Researcher: The target is an XRE family transcriptional regulator: MTYIDPVKWQEAQQAIRQQMLAQPRGYQARLAEKLGRTPGFVHQLAKGLVPIPVEHLDTILESLGLEYDVTIRPKTSSPESQI

The starting minibinder is: PLEFVDNMKGKLKTTEDFIDGNDEIADVFDDLIEKAAKESPEALREAREYESEAWQRFDKYYLEFKAEQAAKQ

Predicted complex (target, then binder):
């Protein structure tokens, strides 16, 4: 089993932000409208100044033509505590 | 350095105006940040502060525009 980097979500956010920054003119303004947020909020998302809110994740990914899957599985020989 | 954002206020009348303004602020400050980063950490910090202020002012104008639209019949 390959151990996945413990900052995997942070890396996924960085990849999403790179995709947002690569979009054509007008993307961020249109995204702000879709999210019901302000242009400054979308700027903060694209620049990594705030984390991507889970409530907006699907909309952001759809605007980029992306999707994601989540898998939660038991760790095998983990040093982390078990409850 | 923020005068162009203040001058936008009277020009932001339609959704398309806000799209153009959004892109203009982004373009201006991406260029300024790039140049400031090459000059010094102090220049970069100052440019980021100006950018933050520019977006705060633009958001204010955006919210005023949305409130005016909601008030129309």

All structures and binding effects here are model predictions, so experiments might show something different.

The first trial is Tyr50→Trp in the binder's third helix. Which better describes the predicted variant, a stronger binder than the starting design or a weaker one?

Modeller: Neither; it is predicted to bind equivalently. Neither ring makes steady contact with the target, so the extra aromatic surface probably goes unused. The neighbouring binder Glu51 stops packing against target His43, at no evident cost. The starting design remains the current lead.

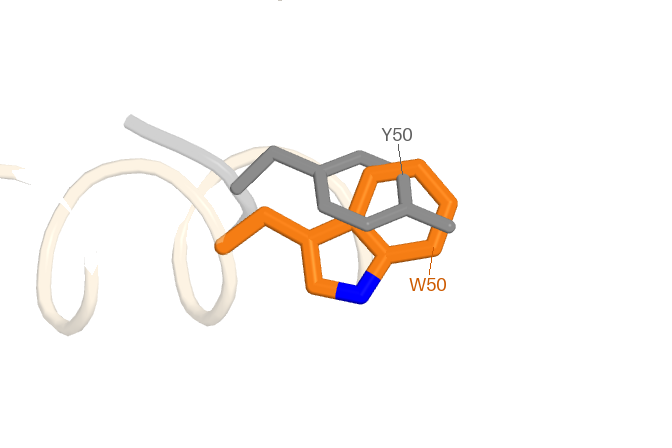
Tyr50→Trp, with no target residue close enough to draw; close-ups show old side chains in gray, new ones in orange and target residues in blue. In every panel, a dashed line is a polar contact in that particular model; only those that persist from model to model count as bonds in the text.

Researcher: In which direction does Asp27→Pro + Tyr62→Phe shift predicted affinity?

Modeller: Downward; affinity likely drops. In helix 2, Asp27 forms a salt bridge with target Arg25, which proline cannot keep. In helix 3, Phe62 still packs against target Glu33, Thr38 and Pro39, but lacks the hydroxyl that hydrogen-bonds to Glu33. Either loss could matter, as could proline straining the helix. The pair is dropped.

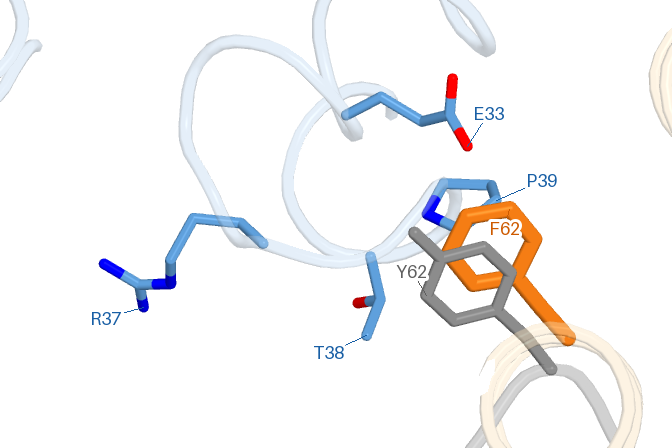
Tyr62→Phe beside target Glu33, Arg37, Thr38 and Pro39.

Researcher: Would Asp59→Glu + Leu63→Ile bind more weakly than the current lead, or more strongly?

Modeller: Much more weakly, by prediction, and no reliable bound arrangement emerges. In the current lead, both helix 3 residues rest against target Thr38, and Asp59 hydrogen-bonds to it and to the backbone of target Gly40. Glutamate keeps the charge but reaches farther, while isoleucine branches closer to the backbone. Either might spoil a close fit, so neither is kept.

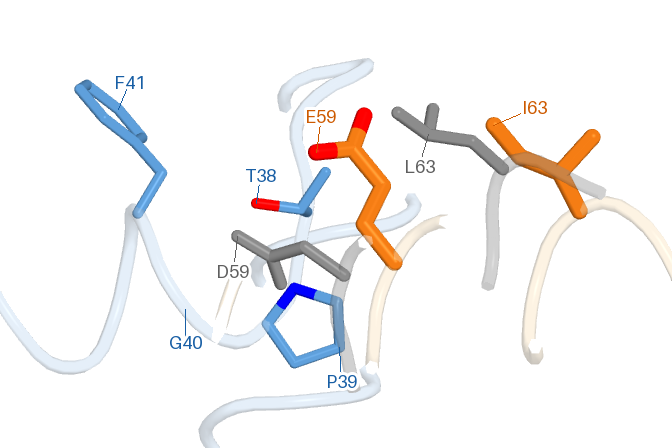
Asp59→Glu + Leu63→Ile near target Thr38, Pro39, Gly40 and Phe41.

Researcher: Is Glu24→Gln + Glu51→Ala better described as a stronger binder or a weaker one?

Modeller: A far weaker one in the predictions, with its placement on the target uncertain. Glu24, in helix 2, has no steady target contact to lose, while Glu51 packs against target His43. That packing disappears harmlessly in the tryptophan trial, so contacts alone explain this poorly. Removing two negative charges may contribute. The current lead stands.

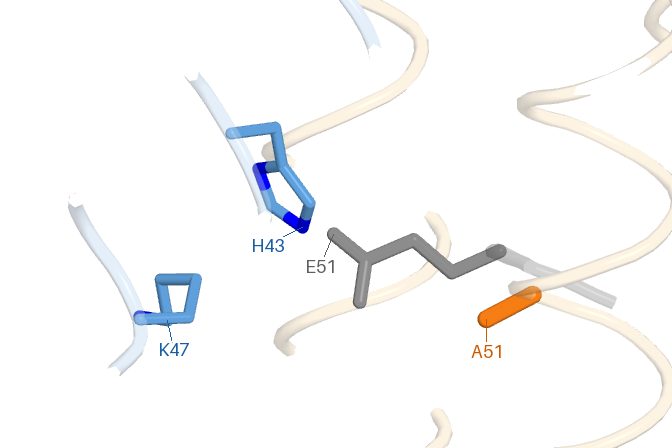
Glu51→Ala near target His43 and Lys47.

Researcher: Which way does Ile19→Val + Lys66→Arg move affinity?

Modeller: Neither way; predicted affinity is about unchanged. In helix 2, the smaller valine still packs against target Ala29. In helix 3, Lys66's salt bridge to target Glu33 gives way to a glancing arginine contact, and binder Tyr62 loses its hydrogen bond to that glutamate. Those two links appear dispensable here, but with no gain the pair is left behind.

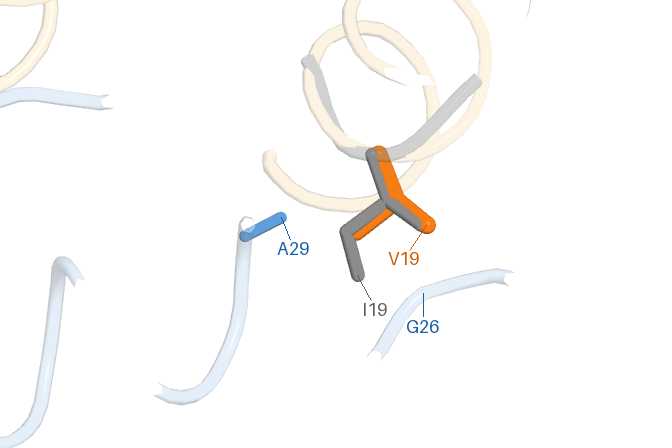
Ile19→Val beside target Gly26 and Ala29.

Researcher: Would Asp30→Gln + Tyr62→His bind more weakly or more strongly?

Modeller: Far more weakly, most likely; the predicted complex becomes unreliable. Neutral glutamine cannot reproduce the salt bridge from Asp30, in helix 2, to target Lys47. Histidine offers a smaller, more polar ring where Tyr62 covers target Glu33, Thr38 and Pro39. Both are plausible costs that this trial cannot separate, and both replacements are discarded.

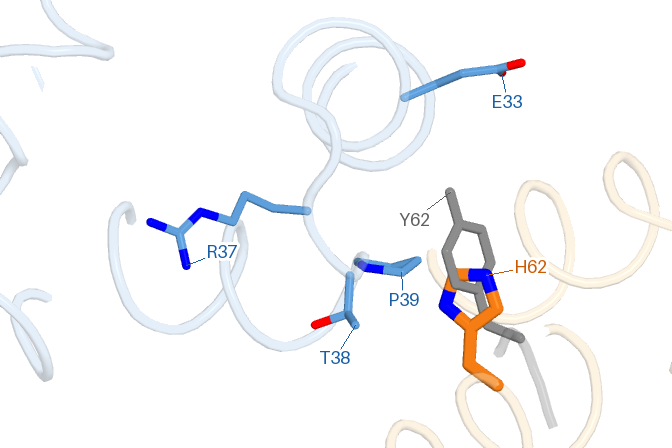
Tyr62→His alongside target Glu33, Arg37, Thr38 and Pro39.

Researcher: Does Lys66→Pro alone make a stronger binder or a weaker one?

Modeller: A much weaker one is predicted, without a dependable docking position. The salt bridge to target Glu33 cannot survive, but the arginine variant gives that up too and holds level. The likelier cause is the backbone: proline lacks the amide hydrogen a helix relies on and may distort helix 3. Lys66 stays.

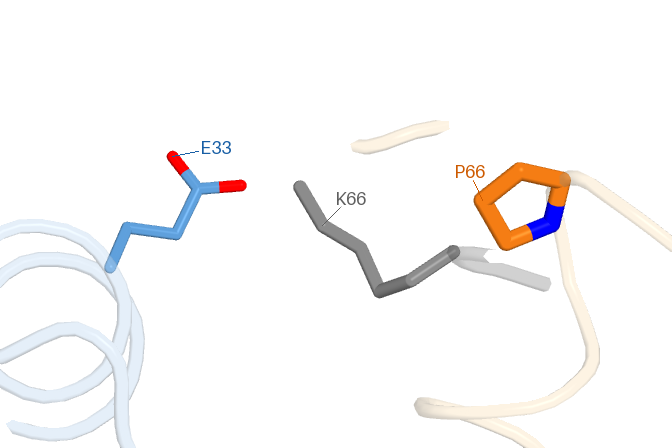
Lys66→Pro near target Glu33.

Researcher: In which direction does Asn22→Thr shift affinity?

Modeller: Upward; predicted affinity rises. Asn22, in helix 2, packs against target Ala29, and threonine keeps that contact while also reaching target Pro39. Its methyl group probably suits these small nonpolar surfaces better than a polar amide does. Binder Glu51 stops packing against target His43, yet this variant becomes the current lead.

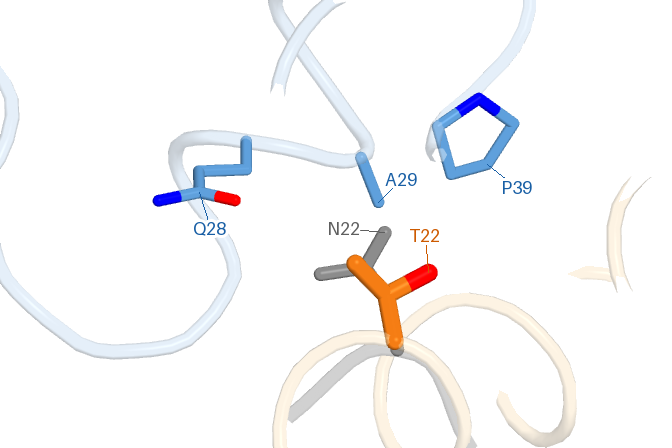
Asn22→Thr beside target Gln28, Ala29 and Pro39.

Researcher: With Thr22 in place, would Trp55→Phe bind more weakly or more strongly?

Modeller: More weakly, the predictions say. From helix 3, Trp55 lies across target Pro39, Gly40 and His43 and hydrogen-bonds to the histidine. Phenylalanine retains the Gly40 and His43 packing but loses Pro39 and the hydrogen bond. Binder Thr22 also slips off target Ala29, although binder Glu51 regains its His43 packing. Tryptophan's breadth and ring NH both seem useful, and it stays.

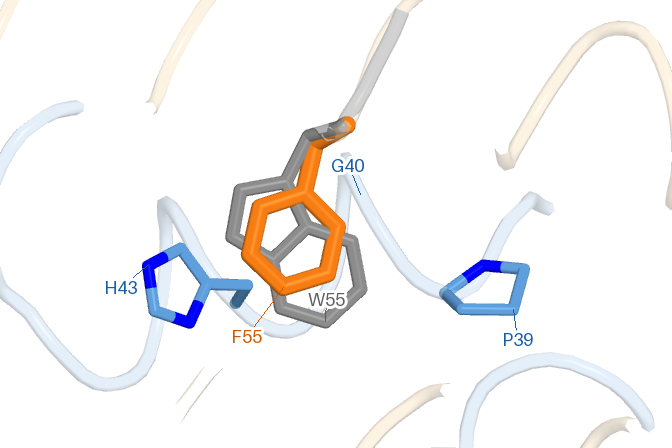
Trp55→Phe against target Pro39, Gly40 and His43.

Researcher: Which describes Trp55→Val + Asp59→Arg, stronger or weaker?

Modeller: Far weaker, as modelled, with no trustworthy binding arrangement. Valine is too small to span the target surface under Trp55. Arginine puts a long, positive hydrogen-bond donor where the short aspartate accepts bonds from target Thr38 and Gly40. Either could undo this patch, and the current lead is retained.

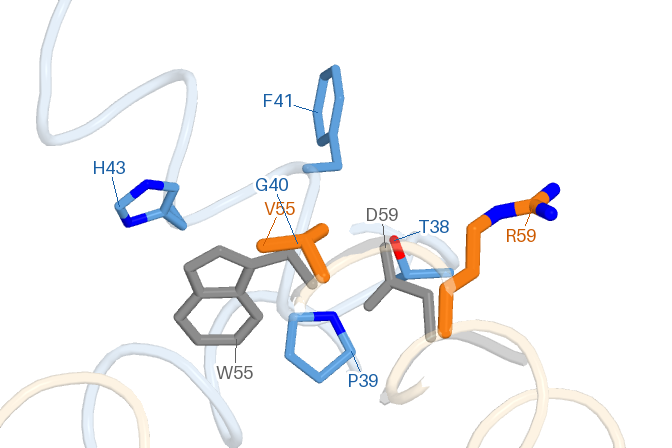
Trp55→Val + Asp59→Arg, overlaid on the earlier design's pose, with target Thr38, Pro39, Gly40, Phe41 and His43.

Researcher: Which way does Thr15→Arg + Ala26→Ile move affinity?

Modeller: Upward; affinity is predicted to rise. Neither original helix 2 residue has a steady target contact. Arg15 now packs against target Glu33 and forms a salt bridge with it, while Ile26 just brushes target Gln28 and His43. Binder Tyr62 gives up its hydrogen bond to Glu33. The new charge pair is an appealing explanation, but isoleucine may contribute too. Both join Thr22 in the current lead.

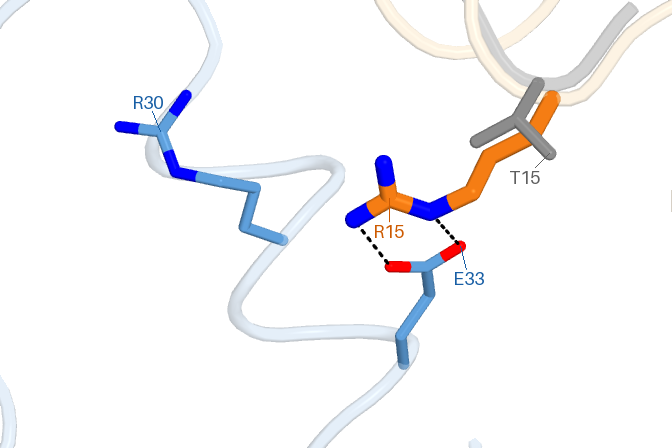
Thr15→Arg near target Arg30 and Glu33.

Researcher: Would Glu24→Ile bind more weakly than that design, or more strongly?

Modeller: Roughly equally, by prediction. In this background Glu24 only grazes target Arg25, and isoleucine does the same. The position seems too peripheral for charge or greasiness to matter much. That hints that Glu51→Ala is the costlier half of the earlier pair, though the replacement and background differ. Glu24 is kept.

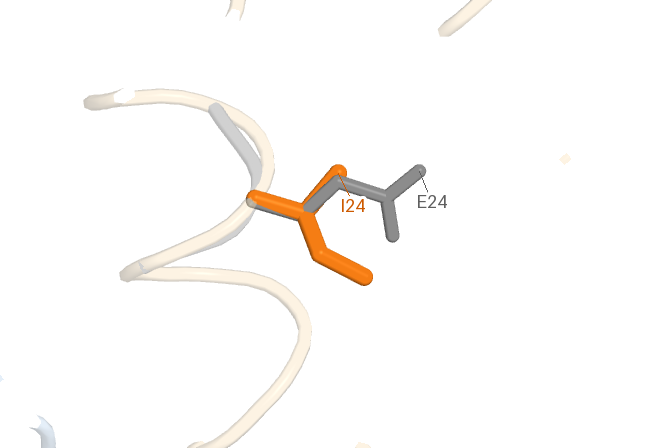
Glu24→Ile, with no target residue near enough to be drawn.

Researcher: Is Ile26→Glu + Leu63→Met a stronger binder or a weaker one?

Modeller: Neither; its predicted binding is equivalent. Where isoleucine makes only light contact, Glu26 hydrogen-bonds to target Gln28 and His43 and packs against the histidine. However, binder Glu51 loses the hydrogen bond it makes to His43 in the current lead, so one partner may simply displace another. Met63 packs against target Thr38 as leucine does. The pair is not adopted.

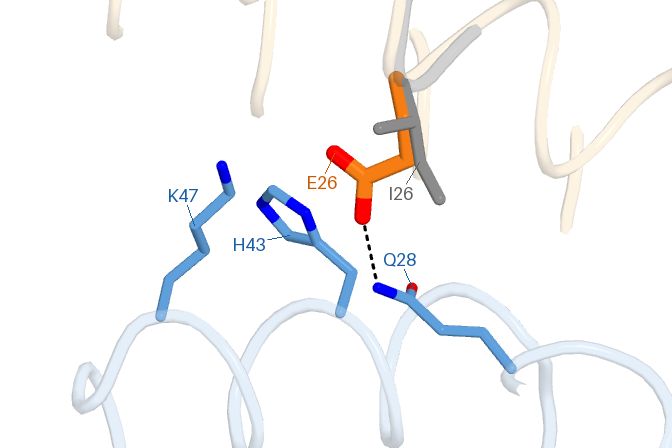
Ile26→Glu beside target Gln28, His43 and Lys47.

Researcher: In which direction does Asp59→Thr shift affinity?

Modeller: Sharply downward, according to the predictions. Threonine still packs against target Thr38, but the hydrogen bonds to that residue and to the Gly40 backbone are gone. Binder Trp55 also loses its hydrogen bond to target His43, and binder Leu63 loses contact with Thr38. This lone replacement suggests that the short carboxylate helps seat the whole helix against the target. Asp59 stays.

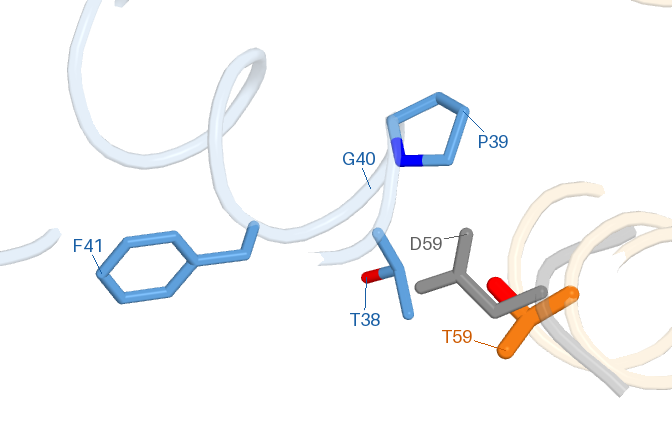
Asp59→Thr beside target Thr38, Pro39, Gly40 and Phe41.

Researcher: Would Arg15→Thr + Asp59→His bind more weakly or more strongly?

Modeller: Much more weakly, most likely, and the model settles on no convincing complex. Reverting position 15 removes the arginine that pairs with target Glu33, while a bulky ring replaces the carboxylate at target Thr38 and Gly40. Earlier leads dock with Thr15, and every variant lacking Asp59 fares badly, so histidine is the likelier culprit. Neither replacement is carried forward.

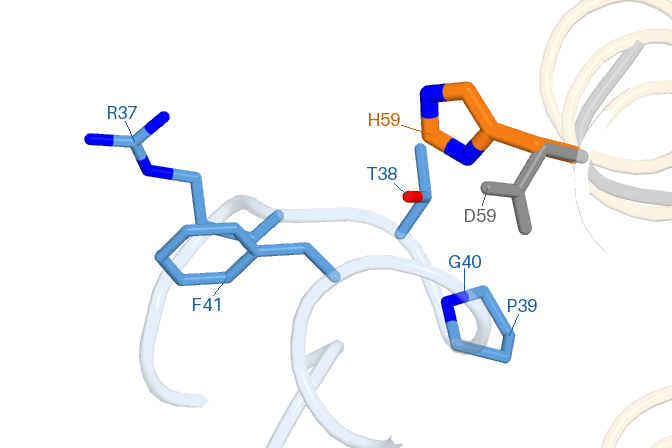
Asp59→His, overlaid on the earlier design's pose, with target Arg37, Thr38, Pro39, Gly40 and Phe41.

Researcher: Which better describes Phe58→Met, stronger or weaker?

Modeller: Neither; it is expected to bind about as well. Phe58, in helix 3, packs against target Pro39, and methionine preserves that contact. Nonpolar bulk seems sufficient here, with no need for an aromatic ring. The current lead keeps Phe58.

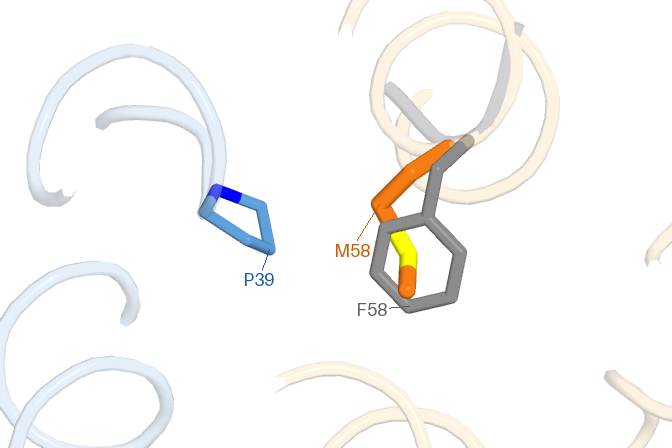
Phe58→Met against target Pro39.

Researcher: Which design comes out best overall?

Modeller: The one carrying Thr15→Arg + Asn22→Thr + Ala26→Ile. It is predicted to bind far better than the start, with a confidently modelled interface.

Its sequence is: PLEFVDNMKGKLKTREDFIDGTDEIIDVFDDLIEKAAKESPEALREAREYESEAWQRFDKYYLEFKAEQAAKQ

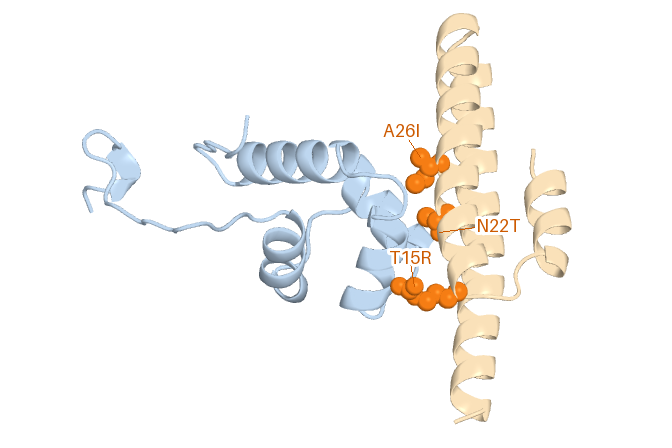
The final complex, with the target pale blue, the binder pale orange and side chains that differ from the start as orange spheres.

Researcher: What does this target want from a binder?

Modeller: The predictions favor a close fit around the target's Thr38, Pro39 and Gly40, extending to His43. The clearest preferences are binder Asp59, a short hydrogen-bond acceptor for Thr38 and the Gly40 backbone, and binder Trp55, a broad ring that also bonds to His43. Binder Phe58, Tyr62 and Leu63 supply the surrounding packing, with methionine tolerated at 58 or 63. From helix 2, binder Thr22 bridges target Ala29 and Pro39, while position 19 covers Ala29 with isoleucine or valine.

Around that core, the favored design matches the target's polar side chains. Binder Arg15 and Lys66 pair with target Glu33, binder Asp23 and Asp27 meet target Arg25, binder Asp30 pairs with target Lys47, and binder Glu51 bonds to target His43. Their individual worth is less certain, since none is cleanly tested alone.

The predictions argue against replacing Asp59, shrinking Trp55 or putting proline into the contacting helices. They also show no gain from extra hydrophobic surface at peripheral binder positions 24 and 50, or from new hydrogen bonds at 26 that come at the expense of an existing one.